Designing a nanobody against a bacterial transcriptional regulator

Target, a bacterial transcriptional regulator or one domain of it: MNGPTPRNTAAPASREDWHPADIVAALRKAGWSLRRLSVHNNQYPNSFAKALARPWPKAERLIAEAIGIPPEEIWPTRHAKRLERIARRDQRAAEGRASRPRRRSANPSPTA

Starting binder, a nanobody (both chains are numbered sequentially, not by an antibody scheme): QVQLVESGGALVQPGGSLRLSCAASGFTDPPKAMRWYRQAPGKEREWVAGMGWSPDATSYEDSVKGRFTISRDDARNTVYLQMNSLKPEDTAVYYCNVRSDGDYWGQGTQVTVSS

All structures and binding outcomes here come from prediction, and none has been measured.

1. Q: Is the binder mutation R35Y, in CDR1, predicted to disrupt association with the target? A: No, predicted association is greatly promoted, and this variant becomes the working design. R35 rests only against the target's P70, whereas Y35 covers the target loop G68, I69 and P70 and hydrogen bonds to the I69 backbone. A flat ring probably suits this uncharged surface better than a flexible, charged chain. The binder's Y37 also reaches P70, and its W53 gains a backbone hydrogen bond with the target's E65, while its S54 loses one to the target's A30.

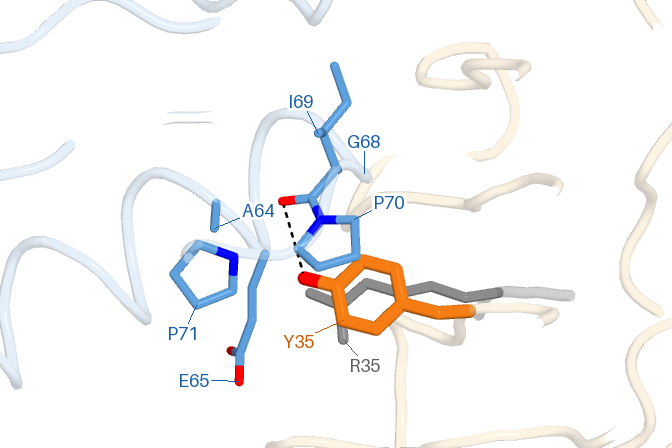
R35Y beside target residues G68, I69 and P70, with the old side chain gray, the new one orange and the target's residues blue. Each close-up shows one of several predicted models, with close polar atoms joined by dashes; a bond that most other predictions lack is treated as absent in the text.

2. Q: Do Y35I and G50L together hurt or help predicted binding? A: They hurt it badly, and both are dropped. Y35 lies along the target's G68 to P70 loop, and G50, in CDR2, grazes the target's G68. The variant has no reliable placement on the target. Losing the ring or crowding the loop with leucine could each be responsible.

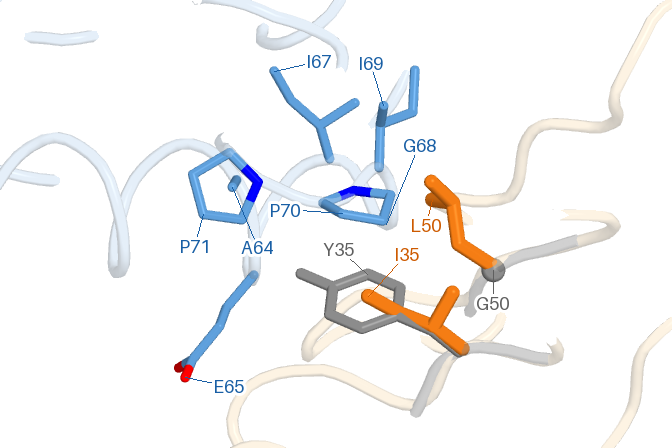
Y35I and G50L laid onto the earlier design's pose, near target residues G68, I69 and P70.

3. Q: Does W53Y, in CDR2, strengthen the binder's modelled hold on the target? A: No, predicted binding stays roughly where it was, so W53 remains. Tryptophan nestles against the target's W32, L37, L62, E65 and A66. Tyrosine keeps W32, E65 and A66 but loses the leucines and the backbone hydrogen bond to E65, while the binder's K32 gains a hydrogen bond to the target's H40. A smaller ring appears sufficient for this largely hydrophobic patch.

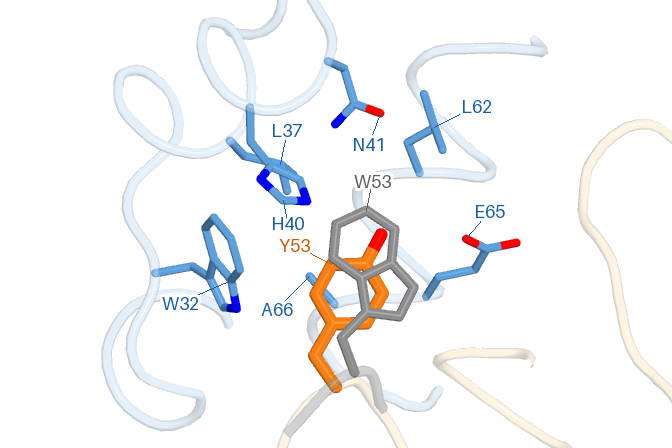
W53Y among target residues W32, L37, L62, E65 and A66.

4. Q: Could S54R with S100Q give the binder a tighter hold? A: Yes, the predicted hold is tighter, and both mutations join the working design. In CDR2, S54 only brushes the target's A30, and R54 brushes A30 and G31. In CDR3, S100 has backbone hydrogen bonding with the target's R61 and E65, whereas Q100 merely skims E65. The binder also settles into a different position. These contacts do not explain the gain, and neither mutation can be credited separately.

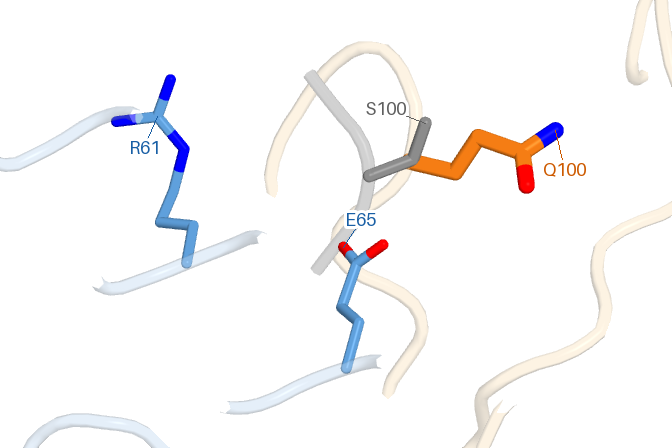
S100Q near target residues R61 and E65.

5. Q: In terms of binding, is Y35R an improvement or a regression over the working design? A: A large predicted regression, so Y35 stays. Restoring the starting arginine takes the ring off the target's G68, I69 and P70, and no convincing bound arrangement emerges. This suggests that the interface still depends on that ring after the changes at binder positions 54 and 100.

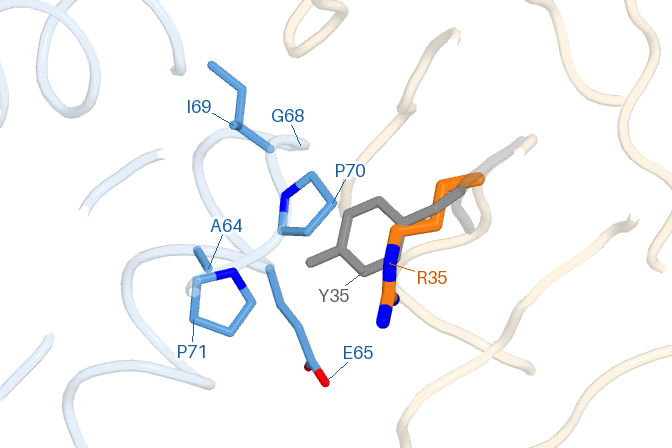
Y35R laid onto the earlier design's pose, beside target residues G68, I69 and P70.

6. Q: Assume G52Y is introduced in CDR2. Is binding predicted to drop? A: Yes, it is predicted to drop steeply, and glycine is retained. G52 sits in light contact with the target's E65, A66, I67 and G68, where a helix runs into the loop. With tyrosine, the binder cannot be placed with confidence. There may be no room for a ring, or CDR2 may need glycine's backbone freedom.

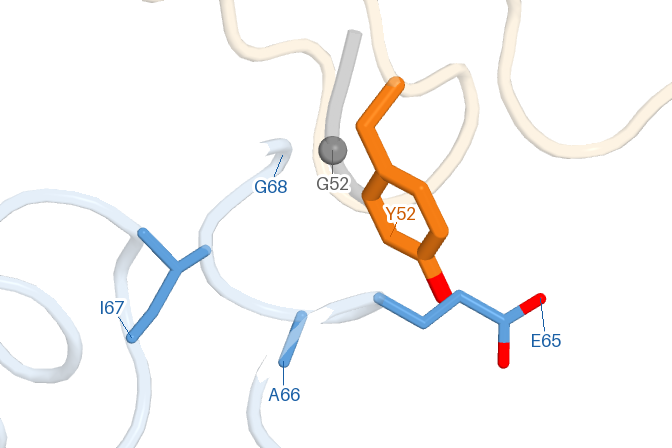
G52Y next to target residues E65, A66, I67 and G68.

7. Q: Does combining Y35R with R99Y, in CDR3, disrupt the modelled association? A: Yes, predicted association is severely disrupted, and the pair is discarded. R35 keeps only P70 of the target loop that Y35 covers. R99 forms a salt bridge with the target's E72, while Y99 instead leans on and hydrogen bonds to the target's R61. The binder's Y37 loses the target's P70, and its W53 loses a hydrogen bond to E65. Y35R is very damaging alone, and Y99 does not rescue it.

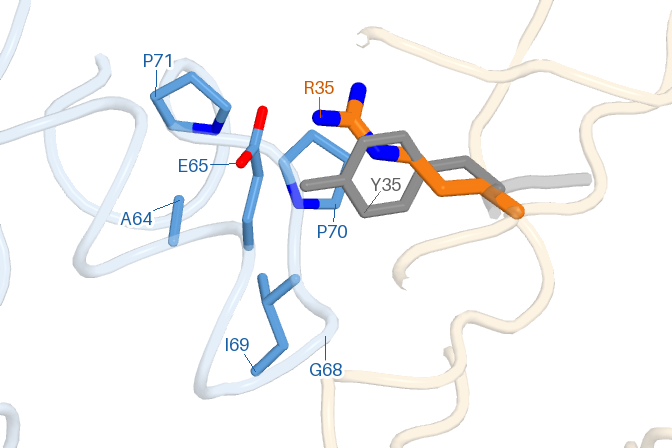
Y35R with target residues G68, I69 and P70.

8. Q: Does Y35F hurt or help binding in the prediction? A: Neither, and the working design keeps Y35. Phenylalanine covers the target's G68, I69 and P70 just as tyrosine does, although the binder's W53 loses a hydrogen bond to the target's E65. Since only the hydroxyl is removed, the ring appears to be the useful part of this side chain.

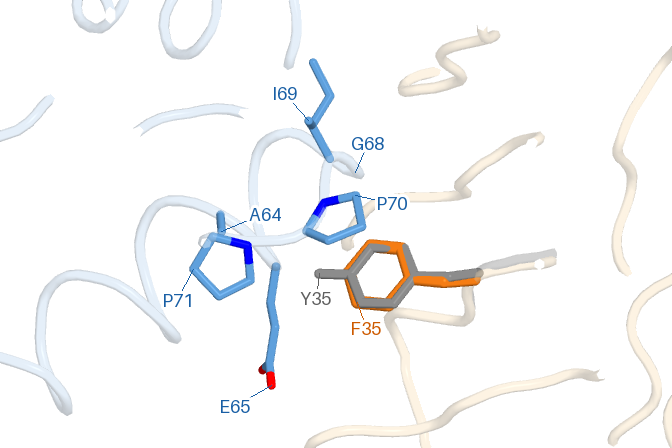
Y35F beside target residues G68, I69 and P70.

9. Q: Does G50D strengthen how the binder holds onto the target? A: No, predicted binding gets much weaker, and G50 stays. Glycine lies just within reach of the target's G68, and the aspartate variant finds no dependable fit. Both aspartate here and leucine in variant 2 add bulk, so lack of space is a plausible shared cause. Burying a charge could add to the cost.

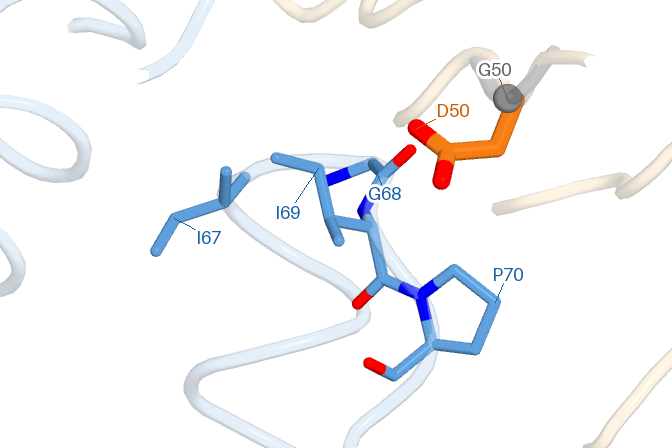
G50D laid onto the earlier design's pose, near target residues I67, G68 and I69.

10. Q: Could R99Y on its own give the binder a tighter hold? A: No, the predicted hold is looser, so R99 is kept. The salt bridge to the target's E72 gives way to a tyrosine resting on the target's R61, and the binder's W53 loses a hydrogen bond to the target's E65. The ring's new contact apparently cannot replace the pairing of opposite charges.

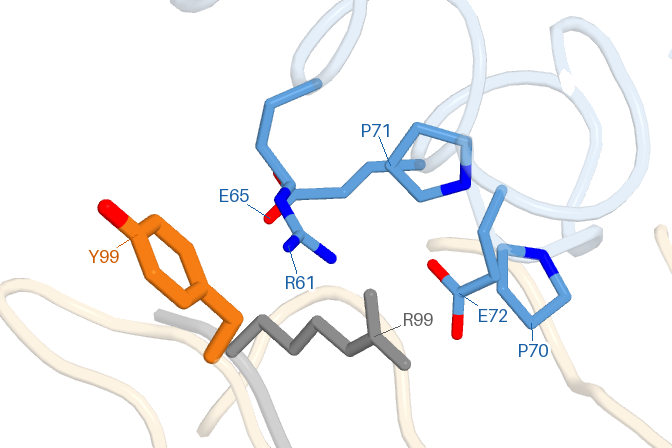
R99Y with target residues R61, E65 and E72.

11. Q: Is the variant with M51N and R99V an improvement or a regression for binding? A: A large regression is predicted, and neither mutation is adopted. In CDR2, M51 and N51 alike only graze the target's G68. Short, uncharged V99 gives up the salt bridge to the target's E72 and just brushes E65, to which the binder's W53 loses a hydrogen bond. The missing salt bridge probably contributes, as in variant 10, but M51N may share the cost.

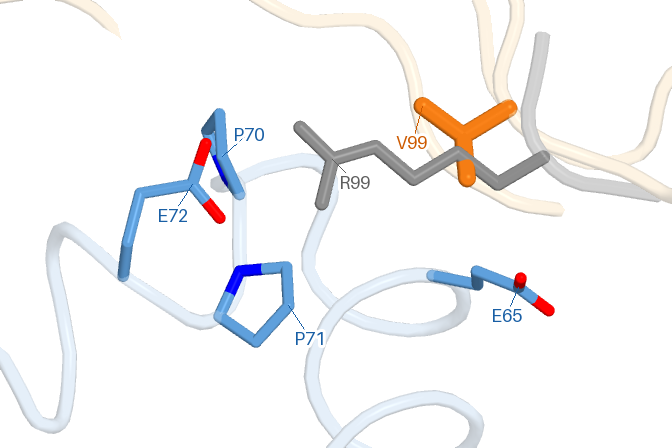
R99V near target residues E65 and E72.

12. Q: Suppose S59I is made in CDR2. Is binding predicted to drop? A: No, it is predicted to stay level, and S59 remains. Serine contacts the target's I69, and isoleucine extends this to I67 and G68. Meanwhile the binder's W53 trades its hydrogen bonds with the target's E65 for a backbone one with A66. A hydrophobic side chain fits here, but the wider contact brings no evident net gain.

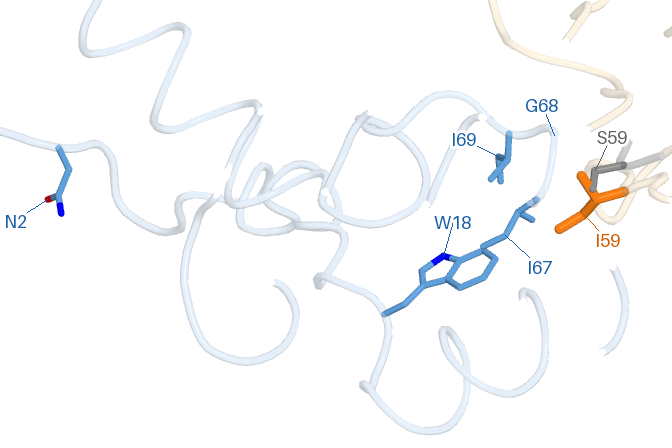
S59I beside target residues I67, G68 and I69.

13. Q: Do W53V and S59Y together disrupt association with the target? A: Yes, predicted association is heavily disrupted, and both are set aside. V53 makes no lasting contact, abandoning tryptophan's patch around the target's W32 and its hydrogen bonds to E65. Y59 reaches beyond serine's partner, the target's I69, to W18 and I67. The binder repositions: its K32 meets the target's E65, its R54 meets A30, and its M51 bonds backbone to backbone with G68. Valine may be too short for the patch, though Y59 could also be displacing the binder.

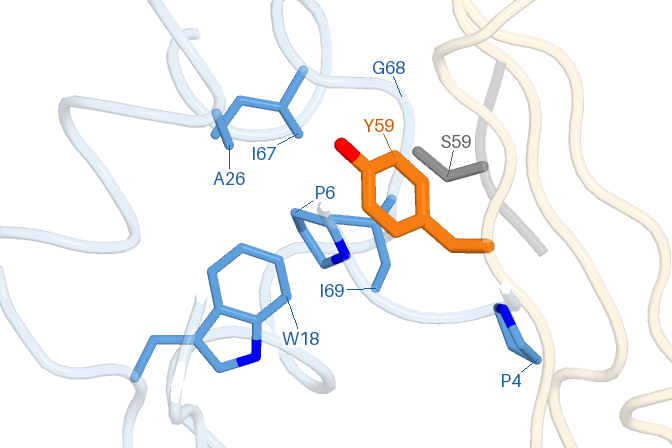
S59Y with target residues W18, I67 and I69.

14. Q: Does W53L hurt or help the binder's predicted binding? A: Neither, so W53 stays in the working design. Leucine loses the target's L37 and L62 and one kind of hydrogen bonding to E65, but it keeps the backbone bond with E65 and still lies against W32, E65 and A66. This position seems not to need an aromatic ring, provided a nonpolar side chain reaches those target residues.

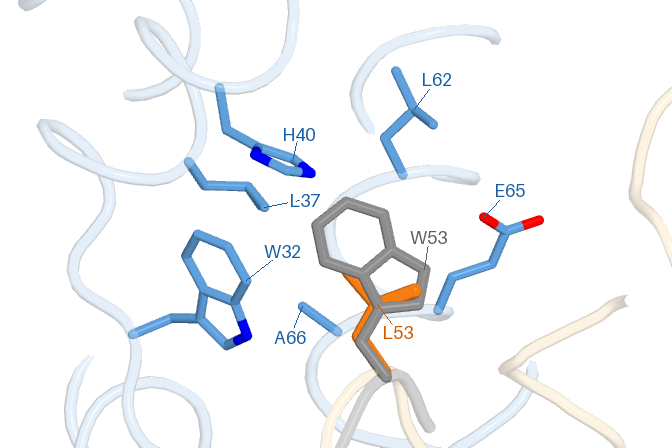
W53L among target residues W32, L37, L62, E65 and A66.

15. Q: Do D56N and S59D, both in CDR2, strengthen the binder's hold? A: No, predicted binding gets far weaker, and neither is carried forward. D56 has no consistent partner on the target, S59 touches the target's I69, and the variant yields no trustworthy complex. A negative charge at 59 may sit poorly beside the loop's nonpolar side chains and backbone carbonyls, but an effect of D56N cannot be excluded.

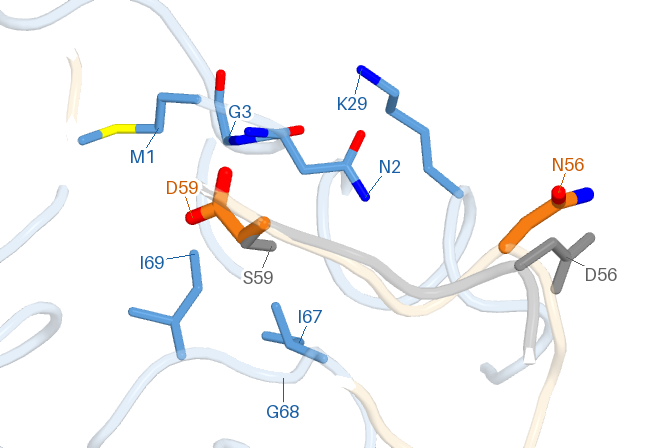
S59D and D56N laid onto the earlier design's pose, with target residues K29, I67, G68 and I69.

16. Q: Could W53N with R54S give the binder a tighter hold? A: No, a looser hold is predicted, so W53 and R54 stay. N53 touches and hydrogen bonds to the target's W32 and keeps the backbone bond with E65, but loses tryptophan's contacts with L37, L62 and A66. S54 hydrogen bonds to the backbone of the target's A30, which R54 only skims. As the binder moves, its K32 meets the target's E65 and its A57 leaves A30. Lost hydrophobic coverage may outweigh the new bonds, though undoing S54R could also matter.

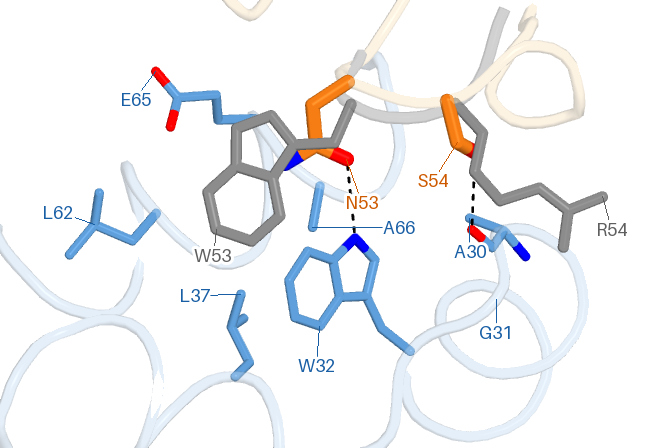
W53N and R54S near target residues A30, W32 and E65.

17. Q: For binding, is W53Y with S59N an improvement or a regression? A: A predicted improvement, and this variant becomes the working design. Y53 loses the target's L62 but keeps W32, L37, E65, A66 and the hydrogen bonds to E65, and adds a backbone bond with A66. Where S59 only touches the target's I69, N59 lies against G68 and I69 and hydrogen bonds to the backbone of I67 and G68. A neutral amide plausibly suits that exposed backbone. W53Y alone makes no difference in variant 3, but that is an earlier design and S59N is never tested alone, so the credit belongs to the pair.

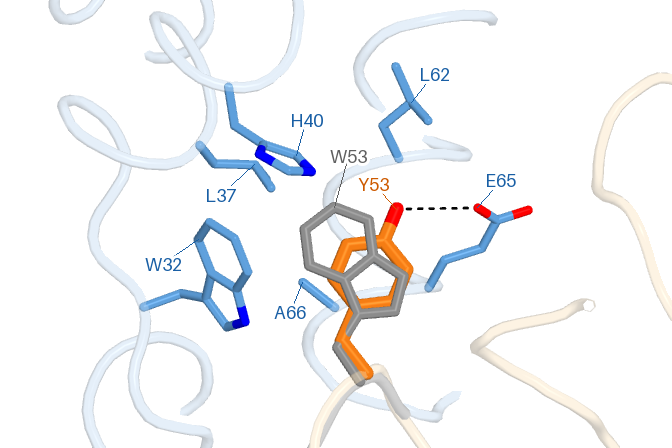
W53Y with target residues W32, L37, E65 and A66.

18. Q: Assume Y53R is introduced. Is binding predicted to drop? A: Yes, a drop is predicted, and Y53 is retained. Arginine still touches the target's W32, E65 and A66, and adds a salt bridge with E65 and a hydrogen bond to H40, but it loses L37 and the backbone bond with A66. The binder's K32 also meets E65, and its R54 bonds to the target's A30 backbone. The new polar contacts may not repay the cost of stripping water from a charge in this hydrophobic patch.

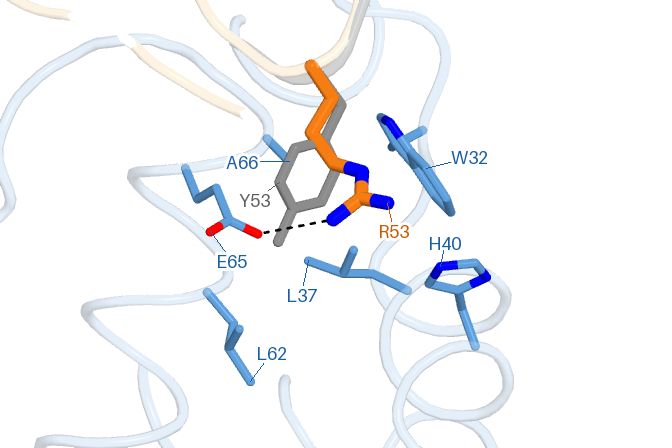
Y53R among target residues W32, L37, H40 and E65.

19. Q: Do Y35W and Y53E together disrupt the binder's association? A: Yes, predicted association is weakened, and the working design is unchanged. W35 keeps tyrosine's contacts with the target loop and extends to A64 and E65. E53 keeps only the backbone bond with the target's E65, leaving the W32 patch uncovered, while the binder's R54 bonds to the target's A30 backbone. Lost coverage and repulsion from E65 make glutamate the likelier cause, but the effect of W35 alone is unknown.

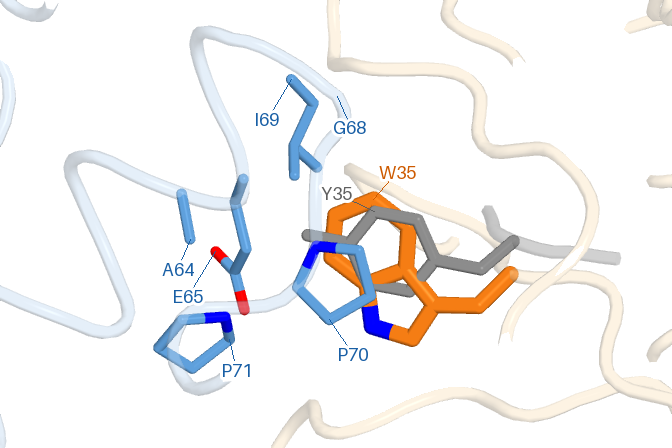
Y35W beside target residues A64, E65, G68, I69 and P70.

The best design overall is variant 17, which carries R35Y, W53Y, S54R, S59N and S100Q. It has a confidently modelled interface and is predicted to bind far better than the starting nanobody.

Final binder: QVQLVESGGALVQPGGSLRLSCAASGFTDPPKAMYWYRQAPGKEREWVAGMGYRPDATNYEDSVKGRFTISRDDARNTVYLQMNSLKPEDTAVYYCNVRQDGDYWGQGTQVTVSS

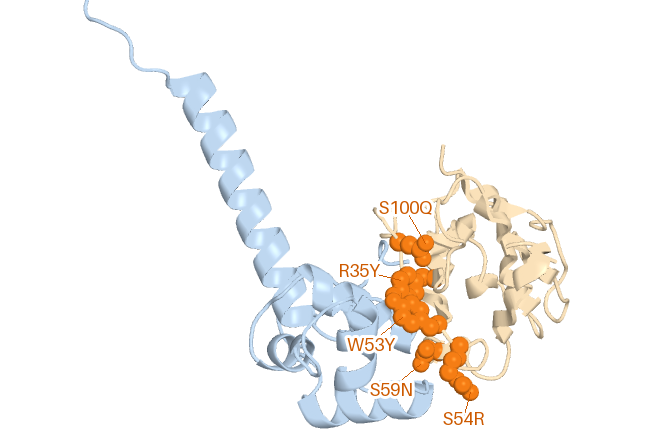
The whole final complex, with the target pale blue, the binder pale orange and the side chains that differ from the start as orange spheres.

The predictions favor a binder that covers the target's G68 to P70 loop with an aromatic ring at position 35, either tyrosine or phenylalanine, alongside framework residues Y37 and W47. Binder position 53 calls for a sizeable, mostly nonpolar side chain against the target's W32, E65 and A66, with tyrosine, tryptophan and leucine performing alike as single changes. Asparagine at 59, paired with Y53, is favored for bonding to the target's I67 and G68 backbone, and arginine at 99 for its salt bridge with the target's E72. R54 and Q100 are favored as a pair, for reasons the contacts leave unclear.

The predictions argue against adding side chains at the binder's G50 and G52, putting arginine at 35 or 53, and giving up the charge at 99. Variants with valine, asparagine or glutamate at 53, or aspartate or tyrosine at 59, also fare worse, though each carries a second mutation. Additional contacts alone do not ensure better predicted binding: this target appears to favor nonpolar cover on its hydrophobic patches, a neutral hydrogen-bonding group at its exposed backbone, and a positive charge facing E72.